Client: The target is the gliding motility-associated C-terminal domain-containing protein of Flaviaesturariibacter aridisoli, possibly just one domain of it.

Target sequence: MEAPLPGQRLATQDVVSGRATELHARNLPNGRYSWTPATGLSNPFIWYPVATLSQQQEYRIQVSFASGCVTVDTLLVRVQKGDDIFVPTAFSPDGDGVNDLLKPITVGLTTFRYFRVYDQLGREVFATTAINQGWDGRYKGQPLRADTYIWVAEGRDSSGNIIRRNGQVVLMR

Starting minibinder: FDFRPLFGRRVYILLDKSGKTPPPPASALAENYDLVVAPESREPDWTPEEAEEIEREGGYVLFRLR

Predicted structure:
Amino acid sequence: MEAPLPGQRLATQDVVSGRATELHARNLPNGRYSWTPATGLSNPFIWYPVATLSQQQEYRIQVSFASGCVTVDTLLVRVQKGDDIFVPTAFSPDGDGVNDLLKPITVGLTTFRYFRVYDQLGREVFATTAINQGWDGRYKGQPLRADTYIWVAEGRDSSGNIIRRNGQVVLMR
Amino acid sequence: FDFRPLFGRRVYILLDKSGKTPPPPASALAENYDLVVAPESREPDWTPEEAEEIEREGGYVLFRLR
């Protein structure tokens, strides 16, 4: 039996809990594939199966050749806790508002509806319906003082579920 | 940990040591941020290909996203 290609640790892949995601092994010509375990895989015998997982999974990807040689790769699939909206808990606008904006980060959403920020008295100091816009810490052109502000954000995931989050953010100066 | 050198930078800051929301994936952050600060108690499990640890002090870790 000839020595096979060395096995590799493939780049870790992130998936969202419960979402079908295509995984990729190395495409080795004339190889026959077997993924172990087959947990969550649409077809454990191809190099690009679709995975649906709710927990982190380590896969061993065995590739066998007609010569009798075998190569085994490993792949860690990390599972995120589902679709979500993330906002930093602090930010420090530099006073000119160019490169330090408070923006929501979405994972797995198909629709973004709004991101809004309020002061401690409930006054809306920022609002947007565009995911690529962010708050520069100003209200009507005036820099707001260092304080804790309240944000709310909403969107939809691929199943149509409403994802709504709120929290606090510290404006630092 | 001293946050003042990070002011005006593209940094994602997670202050709350008691929060339970996981950090977003490095790939989701990299579009908008160069740096991430997180409490050690909520430290992400990023690979070296995803981020480089720059500093660890005062219960916080600073990463540079790749």

Consultant: Nothing here has been measured; every structure and every effect on binding is a model's prediction.

Client: With the starting binder as the reference, I'm deciding whether to order a design with Ile13→Glu, Ala28→Leu and Glu50→Arg. Is it predicted to bind better or worse?

Consultant: Far worse, and it cannot be placed reliably on the target. In the reference, Ile13 hydrogen-bonds to target Thr89 and rests against Ala90, a nonpolar contact that glutamate may suit poorly. Arg50 would also put a positive charge where Glu50 pairs with target Arg78. Neither effect is isolated.

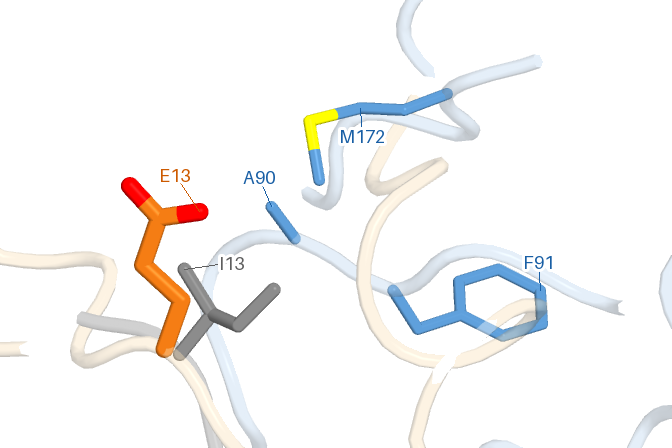
Ile13→Glu laid onto the earlier pose near target Ala90, Phe91 and Met172, with the old side chain gray, the new orange and target residues blue. Here and below, any dashes link polar atoms that lie close in one sampled model; the discussion ignores those that don't recur across predictions.

Client: Would Phe7→Asp, Gly8→Asp and Glu50→Trp be a gain or a loss?

Consultant: A large predicted loss. Binder Phe7 lies against target Ser92, Met172 and Arg173. The new aspartates instead sit near target Asp94 and Asp96, where like charges probably repel, and Trp50 gives up the salt bridge to target Arg78.

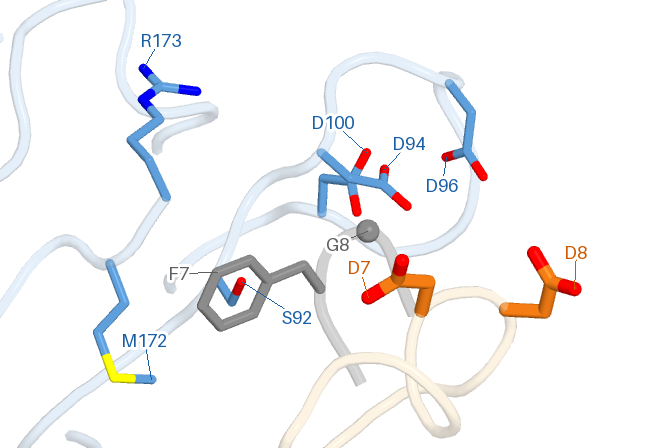
Phe7→Asp and Gly8→Asp with target Ser92, Asp94, Asp96, Met172 and Arg173.

Client: What would you anticipate from Leu15→Arg with Pro24→Glu?

Consultant: A steep decline in predicted binding, with no dependable binding arrangement. Binder Leu15 normally nestles against target Ala90 and Val170, and Pro24 against target Phe86. Both changes put charge onto nonpolar surfaces, a plausible cause.

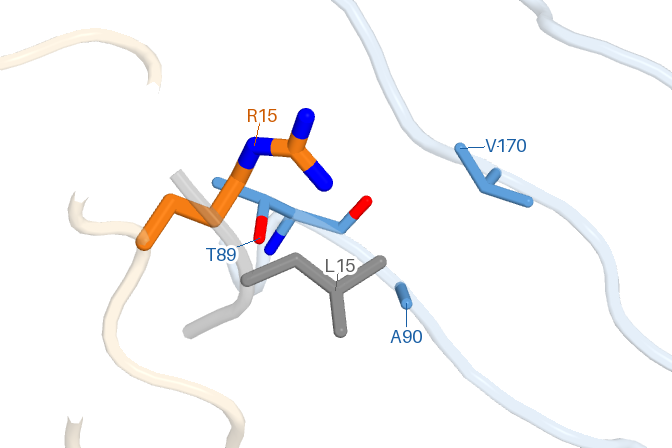
Leu15→Arg laid onto the earlier pose beside target Thr89, Ala90 and Val170.

Client: Would Phe7→Lys and Tyr33→Lys help or hurt the interaction?

Consultant: They are predicted to hurt badly, leaving the binder's position uncertain. Flexible, charged chains replace the rings that cover target Met172 and Ile105, respectively. Lys7 might also be repelled by target Arg173.

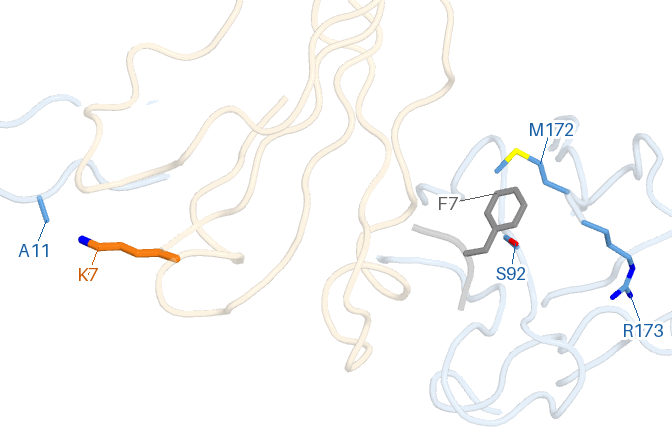
Phe7→Lys laid onto the earlier pose near target Ser92, Met172 and Arg173.

Client: Would swapping the reference for a design with Leu14→Ile and Glu50→Ser improve our hit?

Consultant: No, it is computed to be a lateral move, so the reference stays. Either side chain at binder position 14 only grazes target Thr89. Binder residues 45 and 50 both lose their salt bridges to target Arg78, while Phe3 gains contact with target Met172. Those bridges seem dispensable, perhaps because water competes for the charges.

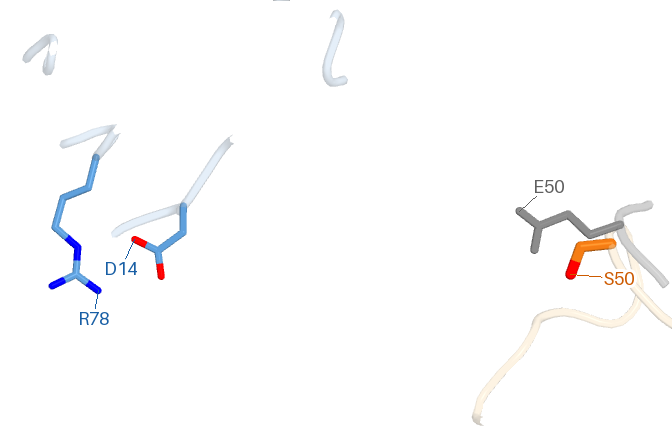
Glu50→Ser with target Asp14 and Arg78.

Client: Is a design with Tyr12→Trp, Leu14→Asn and Lys17→Leu predicted to improve on the reference?

Consultant: Yes, a predicted improvement, and it becomes the reference. Trp12 keeps the tyrosine's contacts with target Val87 and Pro88, Asn14 only brushes target Thr89, and position 17 still makes no lasting contact. Binder Thr21 now meets target Thr89, and Pro25 reaches target Phe86 and Val107, although some contacts fade, including binder Leu15's with Val170. The larger ring may suit this nonpolar patch, but no single change can take the credit.

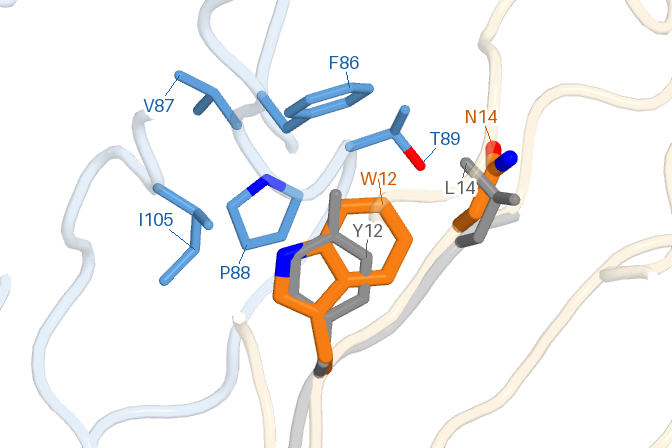
Tyr12→Trp and Leu14→Asn with target Phe86, Val87, Pro88, Thr89 and Ile105.

Client: Should I expect better or worse binding from Phe7→Tyr with Glu49→Arg?

Consultant: Neither; predicted binding is about the same, and the reference stands. Tyr7 keeps the phenylalanine's contacts with target Ser92 and Met172 and also touches Arg173, so the extra hydroxyl appears tolerated. Binder position 49 has little to do with the target before or after.

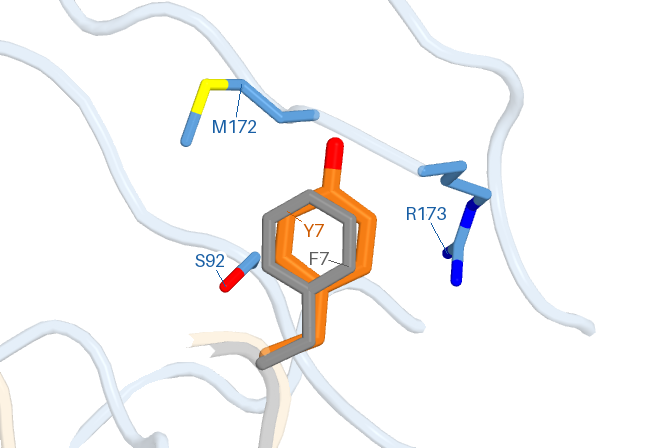
Phe7→Tyr with target Ser92, Met172 and Arg173.

Client: Is Phe7→Tyr paired with Pro24→Val a gain or a loss?

Consultant: A heavy predicted loss. Val24 still meets target Phe86, but binder Thr21, Pro25 and Leu29 slip away from target Thr89, Val107 and Ile105, respectively. Since Tyr7 is tolerated in the previous design, suspicion falls on the valine. Proline restricts the backbone and may hold this loop in shape.

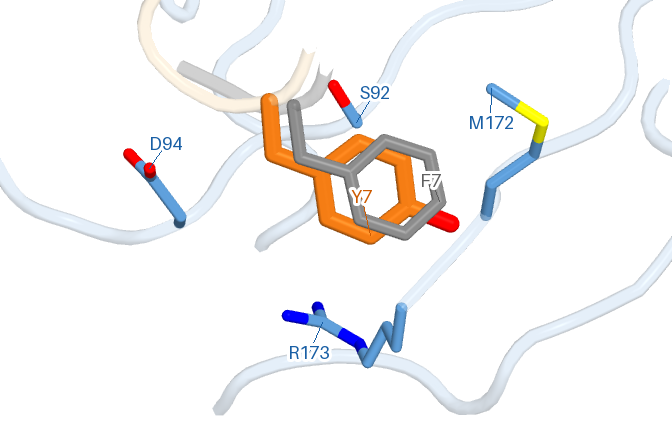
Phe7→Tyr with target Ser92, Asp94, Met172 and Arg173.

Client: What outcome would you expect with Leu15→Ala, Asp16→Glu and Pro25→Ala?

Consultant: A sharp decline in the prediction. Ala15 keeps the backbone hydrogen bond to target Thr89 but no longer reaches Ala90, and Ala25 loses proline's contacts with target Phe86 and Val107. Binder position 16 is marginal either way. Lost nonpolar coverage is a likely explanation.

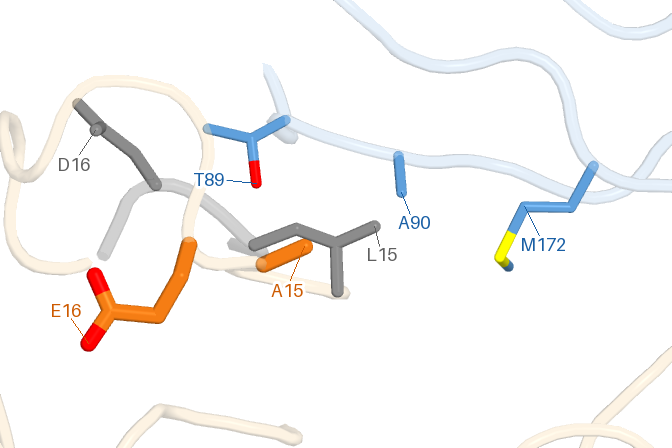
Leu15→Ala and Asp16→Glu with target Thr89, Ala90 and Met172.

Client: Do Trp12→Tyr, Asn14→Leu and Leu29→Ser help or hurt?

Consultant: They hurt greatly in the model, which finds no convincing placement. Binder positions 12 and 14 revert to their starting residues, shrinking the ring over target Val87 and Pro88. Serine also removes the leucine touching target Ile105 and could weaken the binder's second helix.

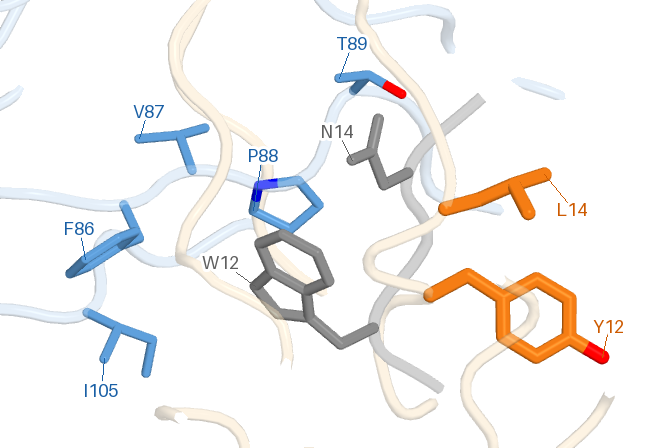
Trp12→Tyr and Asn14→Leu laid onto the earlier pose by target Phe86, Val87, Pro88, Thr89 and Ile105.

Client: Would switching to Phe7→Glu, Arg10→Lys and Pro24→Phe improve our hit?

Consultant: No, a major predicted setback. Glu7 loses the ring's contacts with target Ser92 and Met172, and Lys10 loses arginine's with target Asn99. Phe24 still touches target Phe86, but binder Pro25 leaves both Phe86 and Val107. That again suggests position 24 supplies loop shape as well as contact.

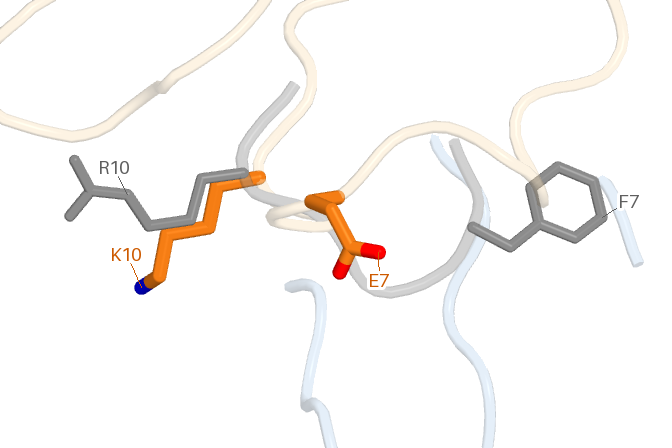
Phe7→Glu and Arg10→Lys, with the old binder laid onto the new pose and no target residue close enough to draw.

Client: Could you tell me whether Pro5→Ala with Ile13→Phe is predicted to beat the reference?

Consultant: Yes, it improves predicted binding and takes over as the reference. Phe13 preserves the backbone pairing with target Thr89 and the contact with Ala90, and extends to Met172, whose sulfur-bearing chain suits aromatic rings. Binder Trp12 adds target Phe86 and Ile105, and Asn32 gains a hydrogen bond to target Asn99, while Leu29 and Tyr33 ease off target Ile105. Ala5, like the proline, makes no lasting contact, though it could help the binder's first helix.

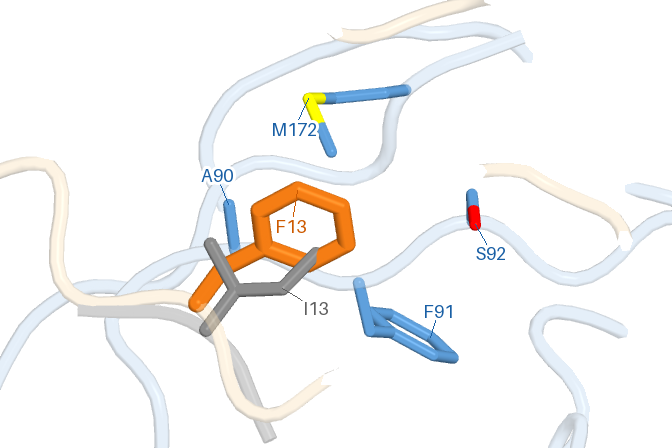
Ile13→Phe with target Ala90, Phe91, Ser92 and Met172.

Client: If I order Phe7→His, Pro22→Val and Pro25→Asn, should binding be better or worse?

Consultant: Much worse, by prediction. His7 hydrogen-bonds to the backbone of target Asp94 but abandons Ser92, Met172 and Arg173. Val22 only skims target Phe86, where proline sits snugly, and Asn25 leaves Phe86 and Val107. The new polar bond apparently cannot make up for the lost nonpolar contacts.

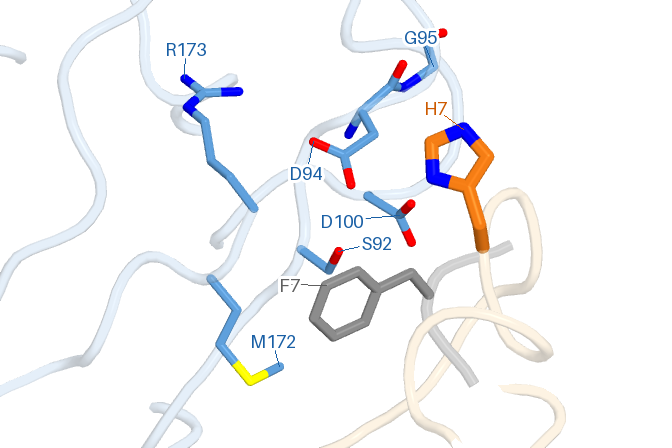
Phe7→His with target Ser92, Asp94, Met172 and Arg173.

Client: Would Leu15→Gln, Leu29→Ser and Glu50→Gln amount to a gain or a loss?

Consultant: A severe predicted loss, without a trustworthy pose. Gln15 brings a polar group to leucine's place against target Ala90, Ser29 replaces a helix residue lightly touching target Ile105, and Gln50 cannot form a salt bridge with target Arg78. Losing that bridge is tolerated with Ser50, so the leucines are likelier suspects.

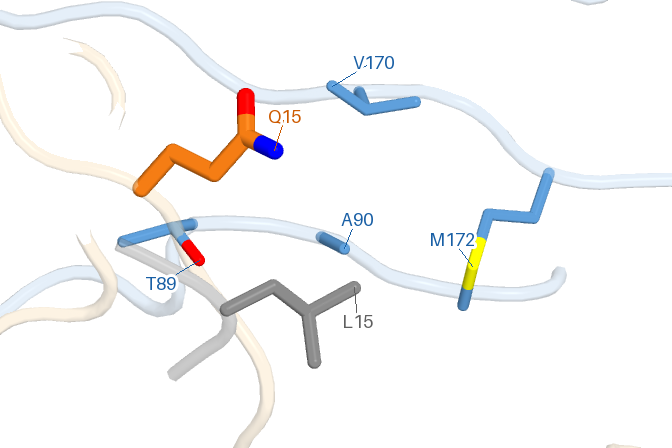
Leu15→Gln laid onto the earlier pose near target Thr89, Ala90, Val170 and Met172.

Client: What do you anticipate for Phe7→Tyr, Phe13→Ile and Pro24→Val?

Consultant: A large predicted decline. Tyr7 and Val24 keep their predecessors' contacts. Ile13 gains backbone hydrogen bonding but no longer reaches target Met172, and binder Asn32 loses its bond to target Asn99. Contacts alone hardly explain so big a drop, but the same tyrosine and valine also fare badly without a change at position 13.

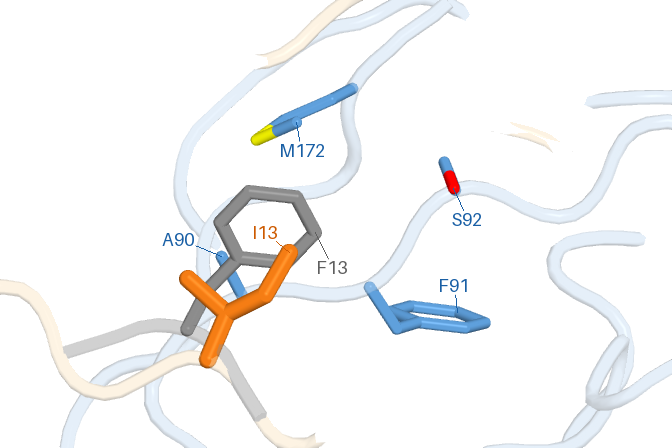
Phe13→Ile with target Ala90, Phe91, Ser92 and Met172.

Client: Would Pro23→Val, Ala30→Arg and Trp46→Tyr help or hurt?

Consultant: Neither, really, in the prediction, so the reference holds. Before and after, binder position 23 only grazes target Phe86, position 46 only grazes target Arg78, and position 30 has no lasting contact. Such peripheral sites seem forgiving, even this proline.

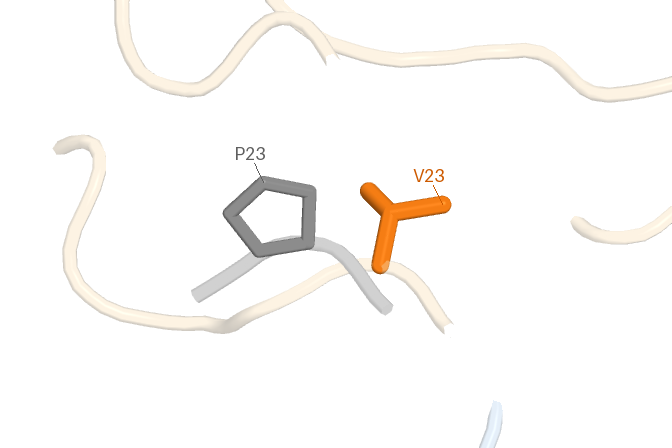
Pro23→Val, with no target residue close enough to draw.

Client: Which design comes out best overall?

Consultant: The one carrying Pro5→Ala, Tyr12→Trp, Ile13→Phe, Leu14→Asn and Lys17→Leu. It is predicted to bind far better than the start, with a confidently modelled interface.

Final sequence: FDFRALFGRRVWFNLDLSGKTPPPPASALAENYDLVVAPESREPDWTPEEAEEIEREGGYVLFRLR

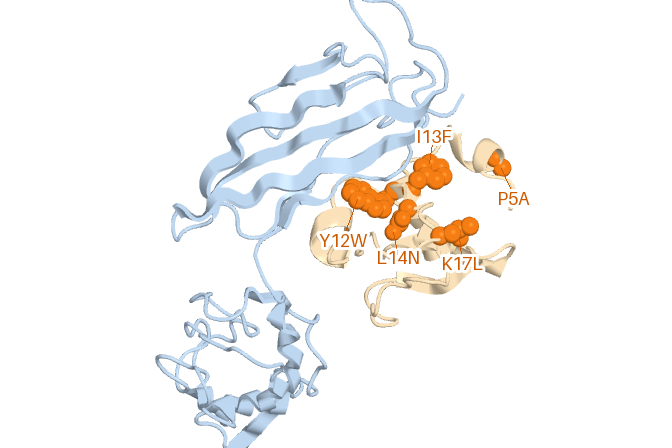
The whole final complex, with the target pale blue, the binder pale orange and side chains that differ from the start as orange spheres.

Client: What does this target want from a binder?

Consultant: The predictions favor a binder strand that pairs with the backbone of target Thr89, surrounded by nonpolar side chains. The best design has Trp12 over target Phe86, Val87, Pro88 and Ile105, Phe13 against Ala90 and Met172, and Leu15 beside Ala90. Binder position 7 appears to need phenylalanine or tyrosine against target Ser92, Met172 and Arg173. Binder prolines 22, 24 and 25 cover target Phe86, with Pro25 also reaching Val107; the case for proline is strongest at 24.

The predictions argue against charged, polar or much smaller replacements at these sites, acidic residues near target Asp94 and Asp96, and serine at binder position 29. The salt bridges to target Arg78 look optional, and binder positions 23, 30, 46 and 49 appear to tolerate change. Because every design combines changes, these preferences remain inferences.